# Side-chain swaps in a minibinder against an Aerococcus DUF4065 protein

The starting design was a helical minibinder of 82 residues, modelled against a DUF4065 domain-containing protein from Aerococcus, possibly just one domain of it. All structures here were computed, and every verdict on binding came from a prediction about the interface, not from a measurement.

Target sequence: MSMEEFASHVLSRAYKKEINITNLQLQKVMYYALKESVLENPALENIAKEIYTEPFQVWRYGPVVPEIYSKFSGFGASSLPTILYKEYDEYKDFNPKIDYLLEQNPFDLVNRSHQEDFWQKNPLNTNYSLEDVING

Starting binder: MSEERKRRIEEKGLRILFKDKAAVVKLLSETFMEVAPDNEEKREQLIDKLIELNKALKDGDDEKAVKKFLEIVEFLKEVDDQ

Backbone model:
Amino acid sequence: MSMEEFASHVLSRAYKKEINITNLQLQKVMYYALKESVLENPALENIAKEIYTEPFQVWRYGPVVPEIYSKFSGFGASSLPTILYKEYDEYKDFNPKIDYLLEQNPFDLVNRSHQEDFWQKNPLNTNYSLEDVING
Amino acid sequence: MSEERKRRIEEKGLRILFKDKAAVVKLLSETFMEVAPDNEEKREQLIDKLIELNKALKDGDDEKAVKKFLEIVEFLKEVDDQ
Repeated sequence: MSMEEFASHVLSRAYKKEINITNLQLQKVMYYALKESVLENPALENIAKEIYTEPFQVWRYGPVVPEIYSKFSGFGASSLPTILYKEYDEYKDFNPKIDYLLEQNPFDLVNRSHQEDFWQKNPLNTNYSLEDVING
Repeated sequence: MSEERKRRIEEKGLRILFKDKAAVVKLLSETFMEVAPDNEEKREQLIDKLIELNKALKDGDDEKAVKKFLEIVEFLKEVDDQ
């Protein structure tokens, strides 16, 4: 399990829902899918720990996984080629939050992340632990 | 894929290359999924090439964008022929 697989899973959900998704939107959907799914169903925390192989960091436009962002940075603000990615059955319990978050305005998600204590209290490039994602 | 199909993809892509880069990326990605949907190594190579194409388009380097687009179509033919 990995953050890269989780990103692929989110992209595949966007493809199936026929939603165009950008790199920024991907980062916010991953962040809130982990946070909200675990808060709603604490049994998912063990799976989330296995997913969380690369941390989010505090960036200007909210939490970002740097290696995932870098992979797609060449697309800029363009839609990502979601058809190329696949779902993973291991992550399907996150689908209710993923599918909901894909419908949200990504800048509303950015603004929401700016209101969280961890983002406000830590300098740029600080790593989030999984506990910081869930509770910060 | 046949030389005829390759030419059709080239013609379609070139018509929209400077009008709708998202449609070009979609055309190339759909073609990959038709020829080698399970080839993870070639998928990652395609993603890198799409990034290079997108950069050429963003930079306004039209000659490079055309060259990179045609290279991707040739790549897709080579993947299919394997």

The binder met the target with its second and third helices. Its Ser29, Met33, Arg43, Leu46 and Ile47 gathered around Leu84 of the target, while its Leu50 and Ile51 lay against the target's Phe75. Hydrogen bonds ran from binder Lys21 to target Ser78, and from binder Arg43 and Asn54 to the target's backbone. Binder Glu40 formed a salt bridge with target Lys86. Each trial was compared with the baseline, meaning the best design up to that point.

Trial 1. Proline went in place of the binder's Leu50, which rested against target Phe75 and Pro81. Predicted binding was greatly reduced. The variant could not be placed reliably on the target. Proline lacks the backbone hydrogen that a helix needs for bonding, so it probably distorted the third helix.

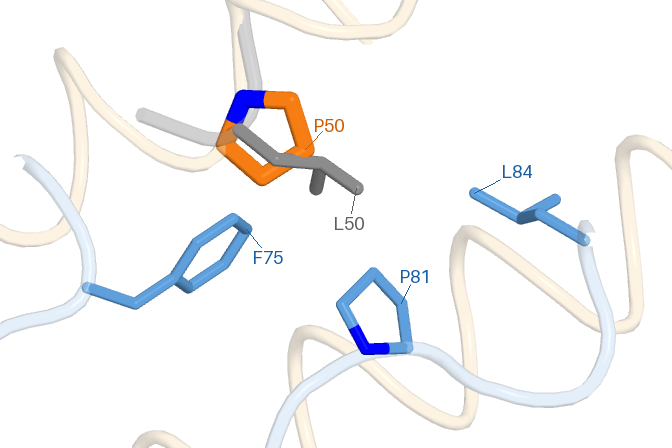
Proline in place of Leu50, laid onto the earlier pose near target Phe75, Pro81 and Leu84, with the old side chain gray, the new one orange and target residues blue. Dashes in these pictures mark polar contacts in a single prediction; the discussion ignores those that don't recur across predictions.

Trial 2. The binder received leucine in place of both Arg43 and Glu44. The arginine lay along target Leu84 and hydrogen-bonded to its backbone, while the glutamate grazed target Lys71. Predicted affinity fell sharply, and no dependable pose emerged. Leucine can supply neither a side-chain hydrogen bond nor a charge, but either swap could have been responsible.

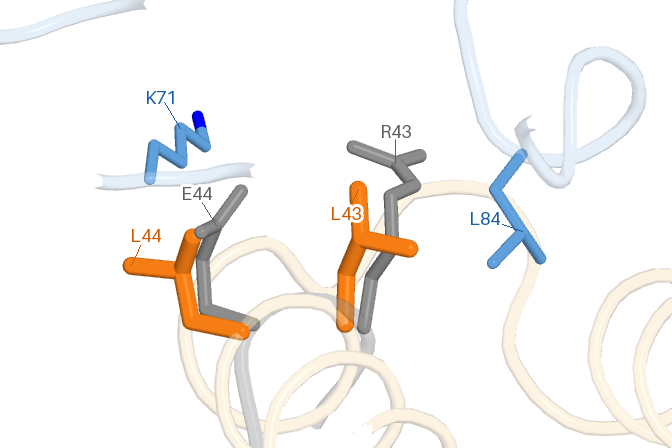
Leucines in place of Arg43 and Glu44, with target Lys71 and Leu84.

Trial 3. Isoleucine was tried in place of Lys21, a second-helix residue that hydrogen-bonded to target Ser78. Predicted binding was essentially unchanged. The isoleucine made no lasting contact with the target, which suggested that the lost bond had contributed little. Exposed hydrogen bonds often do, because water competes for both partners.

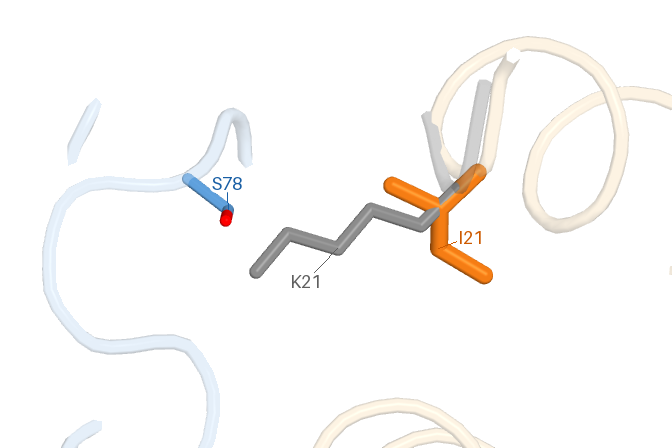
Isoleucine in place of Lys21, with target Ser78.

Trial 4. This variant had methionine in place of Glu30, which leaned on target Ile83, and phenylalanine in place of Ile51, which sat against target Gly74 and Phe75. The pair was predicted to be harmful. The binder's placement became uncertain. An aromatic ring may have been too bulky so near the target's backbone, though the methionine could not be cleared of blame.

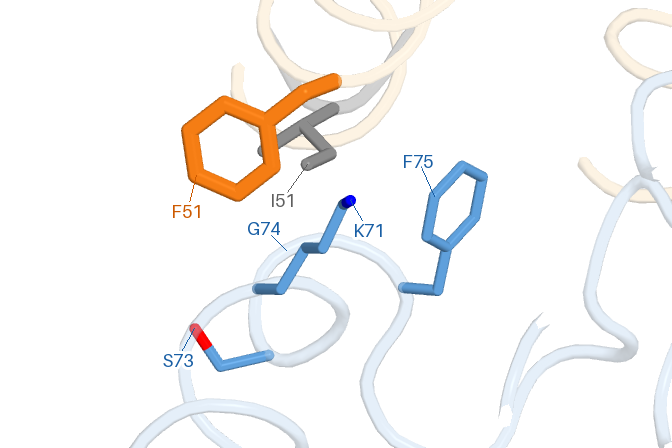
Phenylalanine in place of Ile51, with target Lys71, Ser73, Gly74 and Phe75.

Trial 5. Alanine went in place of Ser29, which nestled against target Leu84 from the second helix. The swap was predicted to be harmless, with no clear gain. Alanine kept the same contact, so the serine's small size apparently mattered more than its hydroxyl group.

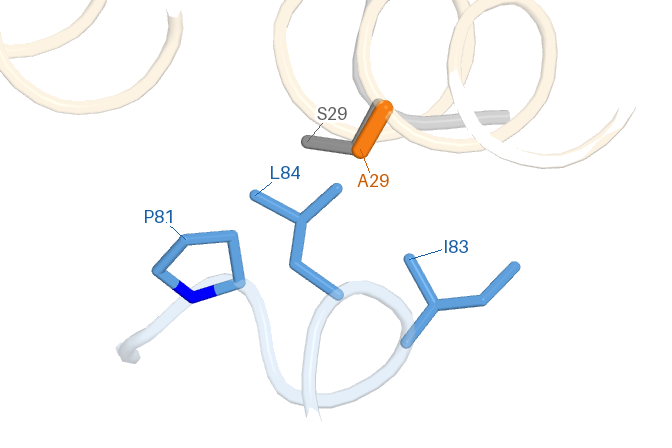
Alanine in place of Ser29, with target Pro81, Ile83 and Leu84.

Trial 6. The second helix took valine in place of Thr31, which had no regular partner on the target. Predicted affinity held level. Valine did not engage the target either, and its close resemblance to threonine in shape probably left the helix much as it was.

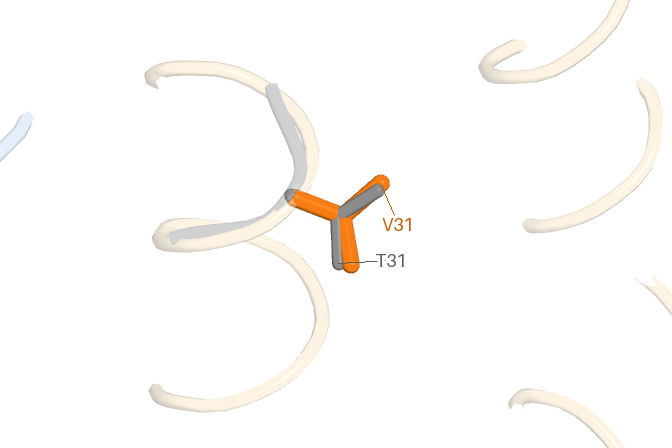
Valine in place of Thr31, with no target residue close enough to be drawn.

Trial 7. Glutamine was put in place of both Lys21, the partner of target Ser78, and Glu44, which brushed target Lys71. Predicted binding stayed about the same. Gln21 kept the hydrogen bond, Gln44 had no persistent contact, and the binder's Val25 settled against target Pro81. Neither charge seemed essential in this baseline. That result also made the loss of Arg43 the likelier culprit in trial 2, although leucine at position 44 might behave differently from glutamine.

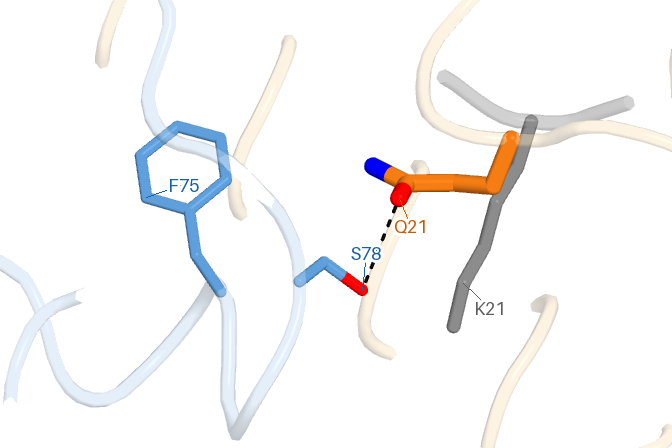
Glutamine in place of Lys21, with target Phe75 and Ser78.

Trial 8. The swaps were asparagine in place of Ser29, beside target Leu84, and alanine in place of Ile51, against target Gly74 and Phe75. Together they were predicted to be very harmful. No trustworthy arrangement of the complex was found. Asparagine may have crowded the target's leucine with a larger polar group, but the alanine's share of the loss was unknown.

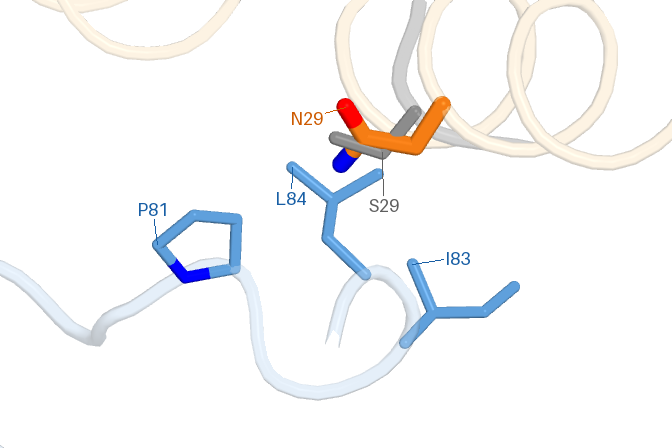
Asparagine in place of Ser29, with target Pro81, Ile83 and Leu84.

Trial 9. Alanine in place of Ser29 was combined with methionine in place of Leu46, both at binder sites touching target Leu84. Predicted binding was about unchanged. Ala29 held its contact, whereas Met46 only skimmed the leucine. The binder's Asn54 gained contact with target Phe75, while its Leu50 lost Phe75 and its Ile51 lost target Gly74. Flexible, nonpolar methionine seemed an adequate substitute, with the small shifts roughly cancelling.

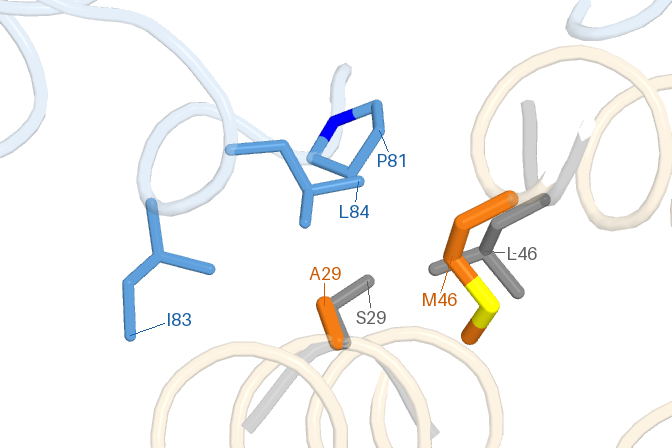
Alanine in place of Ser29 and methionine in place of Leu46, with target Pro81, Ile83 and Leu84.

Trial 10. Tryptophan went in place of Ser29, next to target Leu84. Predicted affinity fell steeply, and the model offered no credible pose. Since serine and alanine both fitted here, the simplest inference was that the large double ring occupied space the target's leucine needed.

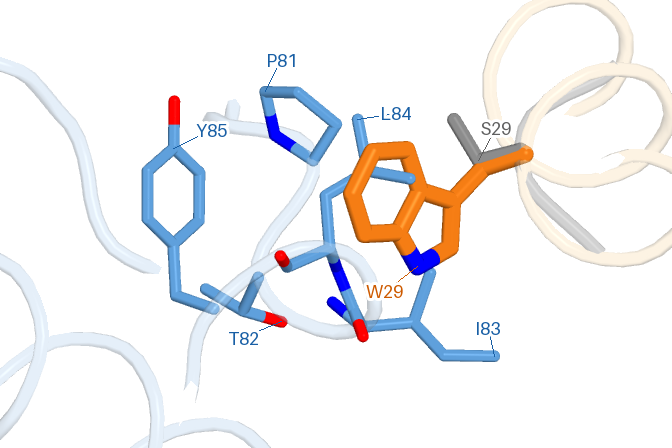
Tryptophan in place of Ser29, laid onto the earlier pose near target Pro81, Thr82, Ile83, Leu84 and Tyr85.

Trial 11. The binder carried leucine in place of Phe32, which lightly touched target Leu84, and aspartate in place of Arg43, which lay against that residue and bonded to its backbone. Predicted binding was much reduced. The complex had no well-defined arrangement. Short, negative aspartate could replace neither arginine's reach nor its hydrogen-bond donors. This again pointed to Arg43, though losing the ring at position 32 may also have mattered.

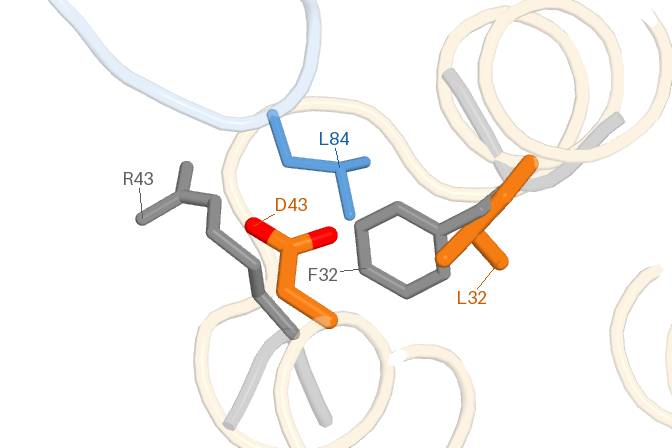
Aspartate in place of Arg43 and leucine in place of Phe32, with target Leu84.

Trial 12. Valine was tried in place of Ile47, which pressed on target Leu84 and Tyr85 from the third helix. Predicted binding was improved, and this variant became the baseline. Val47 made only light contact with target Phe75, Leu84 and Tyr85. Lighter contacts did not in themselves explain the gain, but removing one carbon may have let the helix sit more comfortably.

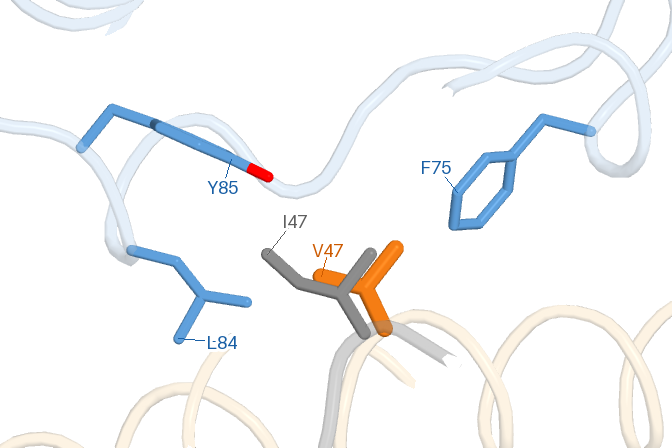
Valine in place of Ile47, with target Phe75, Leu84 and Tyr85.

Trial 13. Asparagine went in place of Glu40, which in this baseline no longer held its salt bridge to target Lys86 or any other stable contact. Predicted affinity fell. Asn40 did not engage the target either, so the contacts left the result unexplained. The negative charge may have helped at a distance, or supported the start of the third helix.

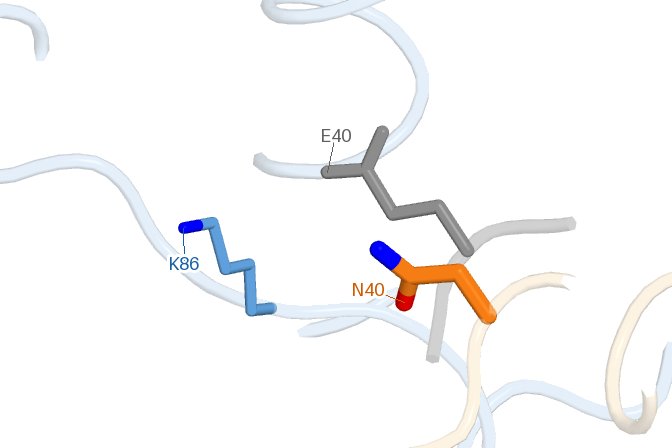
Asparagine in place of Glu40, with target Lys86.

Trial 14. This trial put alanine in place of Leu46, against target Leu84, and valine in place of Ile51, against target Gly74 and Phe75. The combination was predicted to be severely harmful. The binder's position could not be established. Alanine may have left a hollow beside the target's leucine that methionine had been long enough to fill, but the valine's effect was not separated out.

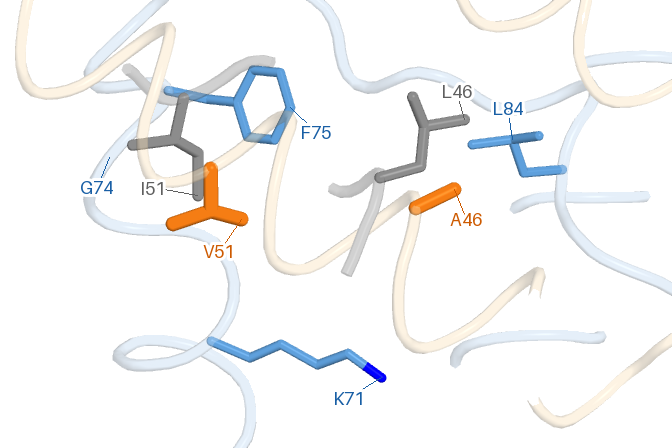
Valine in place of Ile51 and alanine in place of Leu46, with target Lys71, Gly74, Phe75 and Leu84.

Trial 15. Glycine went in place of Ile51, which rested on target Gly74 and Phe75, along with arginine in place of Lys67, a fourth-helix residue without a steady target contact. Predicted affinity rose greatly, and both swaps joined Val47 in the baseline. Gly51 only brushed the same target residues, and Arg67 still had no partner on the target. However, binder Val47 now lay against target Phe72, and binder Asn54 both touched target Phe75 and hydrogen-bonded to its backbone. Removing the side chain at position 51 plausibly let the helices draw closer. Glycine was thus the likelier cause, though it was never tested alone.

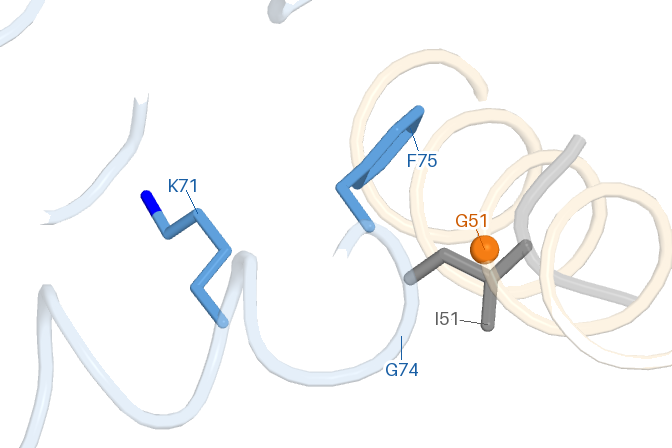
Glycine in place of Ile51, with target Lys71, Gly74 and Phe75.

Trial 16. The swaps were isoleucine in place of Val47, which sat against target Phe72, and alanine in place of Gly51, which just reached target Gly74 and Phe75. Predicted binding was drastically reduced. Ile47 returned to target Leu84 and Tyr85 instead of Phe72, and Ala51 pressed on Gly74 and Phe75. Each swap added just one carbon, yet together they may have propped the helices apart. Arg67 was still present, so it could not sustain the gain by itself.

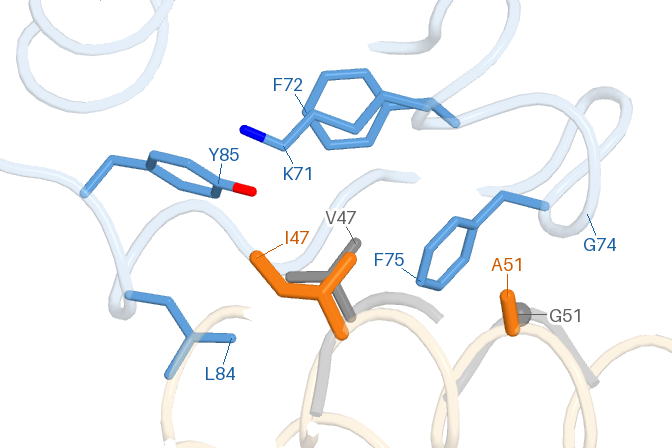
Isoleucine in place of Val47 and alanine in place of Gly51, with target Lys71, Phe72, Gly74, Phe75, Leu84 and Tyr85.

Trial 17. The third helix received serine in place of Asp48, which grazed target Lys71, and glutamate in place of Leu50, which lay on target Phe75 and Pro81. Predicted affinity hardly moved. Ser48 had no consistent contact, while Glu50 kept Phe75 but lost Pro81. The nonpolar stem of glutamate may have stood in for leucine, which fitted the idea that proline's problem here had been its backbone.

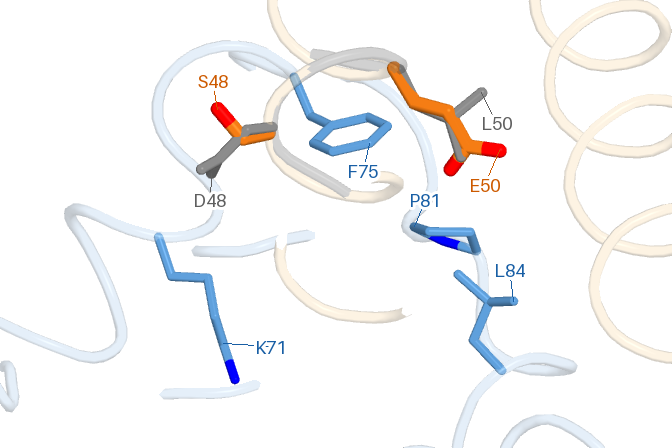
Glutamate in place of Leu50 and serine in place of Asp48, with target Lys71, Phe75, Pro81 and Leu84.

Trial 18. Glutamine went in place of the binder's Lys55, which made glancing contact with target Gly74. The swap was predicted to be harmless but brought no benefit. Gln55 touched Gly74 just as lightly, suggesting that the positive charge did little at this edge of the interface.

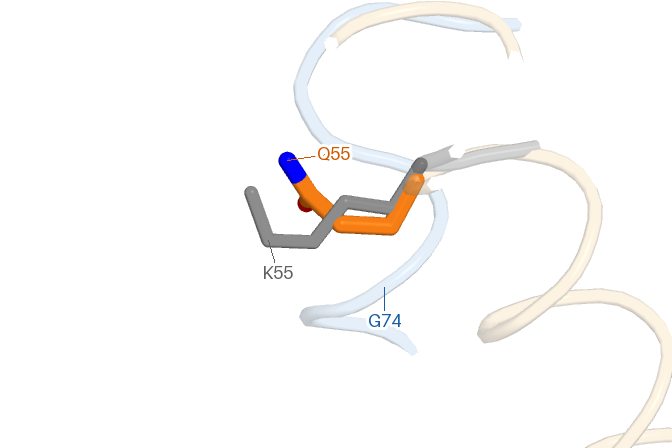
Glutamine in place of Lys55, with target Gly74.

The best design overall came from trial 15, with valine in place of Ile47, glycine in place of Ile51 and arginine in place of Lys67. Its predicted binding was greatly improved over the start, and its interface was modelled with confidence.

Final binder: MSEERKRRIEEKGLRILFKDKAAVVKLLSETFMEVAPDNEEKREQLVDKLGELNKALKDGDDEKAVRKFLEIVEFLKEVDDQ

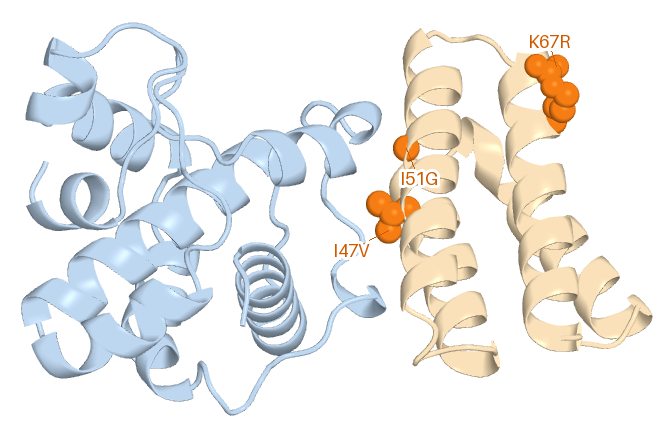
The whole final complex, with the target pale blue, the binder pale orange and the side chains that differ from the start as orange spheres.

Taken together, the predictions favored a binder that gripped two parts of this target. Around target Leu84, binder positions 29, 32, 33, 43 and 46 formed a cradle. Position 29 suited a small residue, serine or alanine, and position 46 accepted a sizeable nonpolar one, leucine or methionine. Phe32, Met33 and Arg43 stayed in place, with the case for arginine resting on paired swaps. In the final model it touched Leu84 without its original hydrogen bond.

Along target Phe72, Gly74 and Phe75, the predictions favored little bulk: valine at binder position 47 and probably glycine at 51, with Asn54 hydrogen-bonding to the target's backbone and Ser78. Position 50 accepted leucine or glutamate against Phe75. At the edges, binder positions 21 and 55 tolerated losing their charge. So did Glu44 in the starting design, though it finally formed a salt bridge with target Lys71 while lying near the like-charged target Glu4. Glutamate was preferred to asparagine at binder position 40.

The predictions argued against proline in the third helix, a bulky residue at position 29, and enlarging positions 47 and 51 together. Less certainly, they also disfavored replacing Arg43 or cutting Leu46 down to alanine.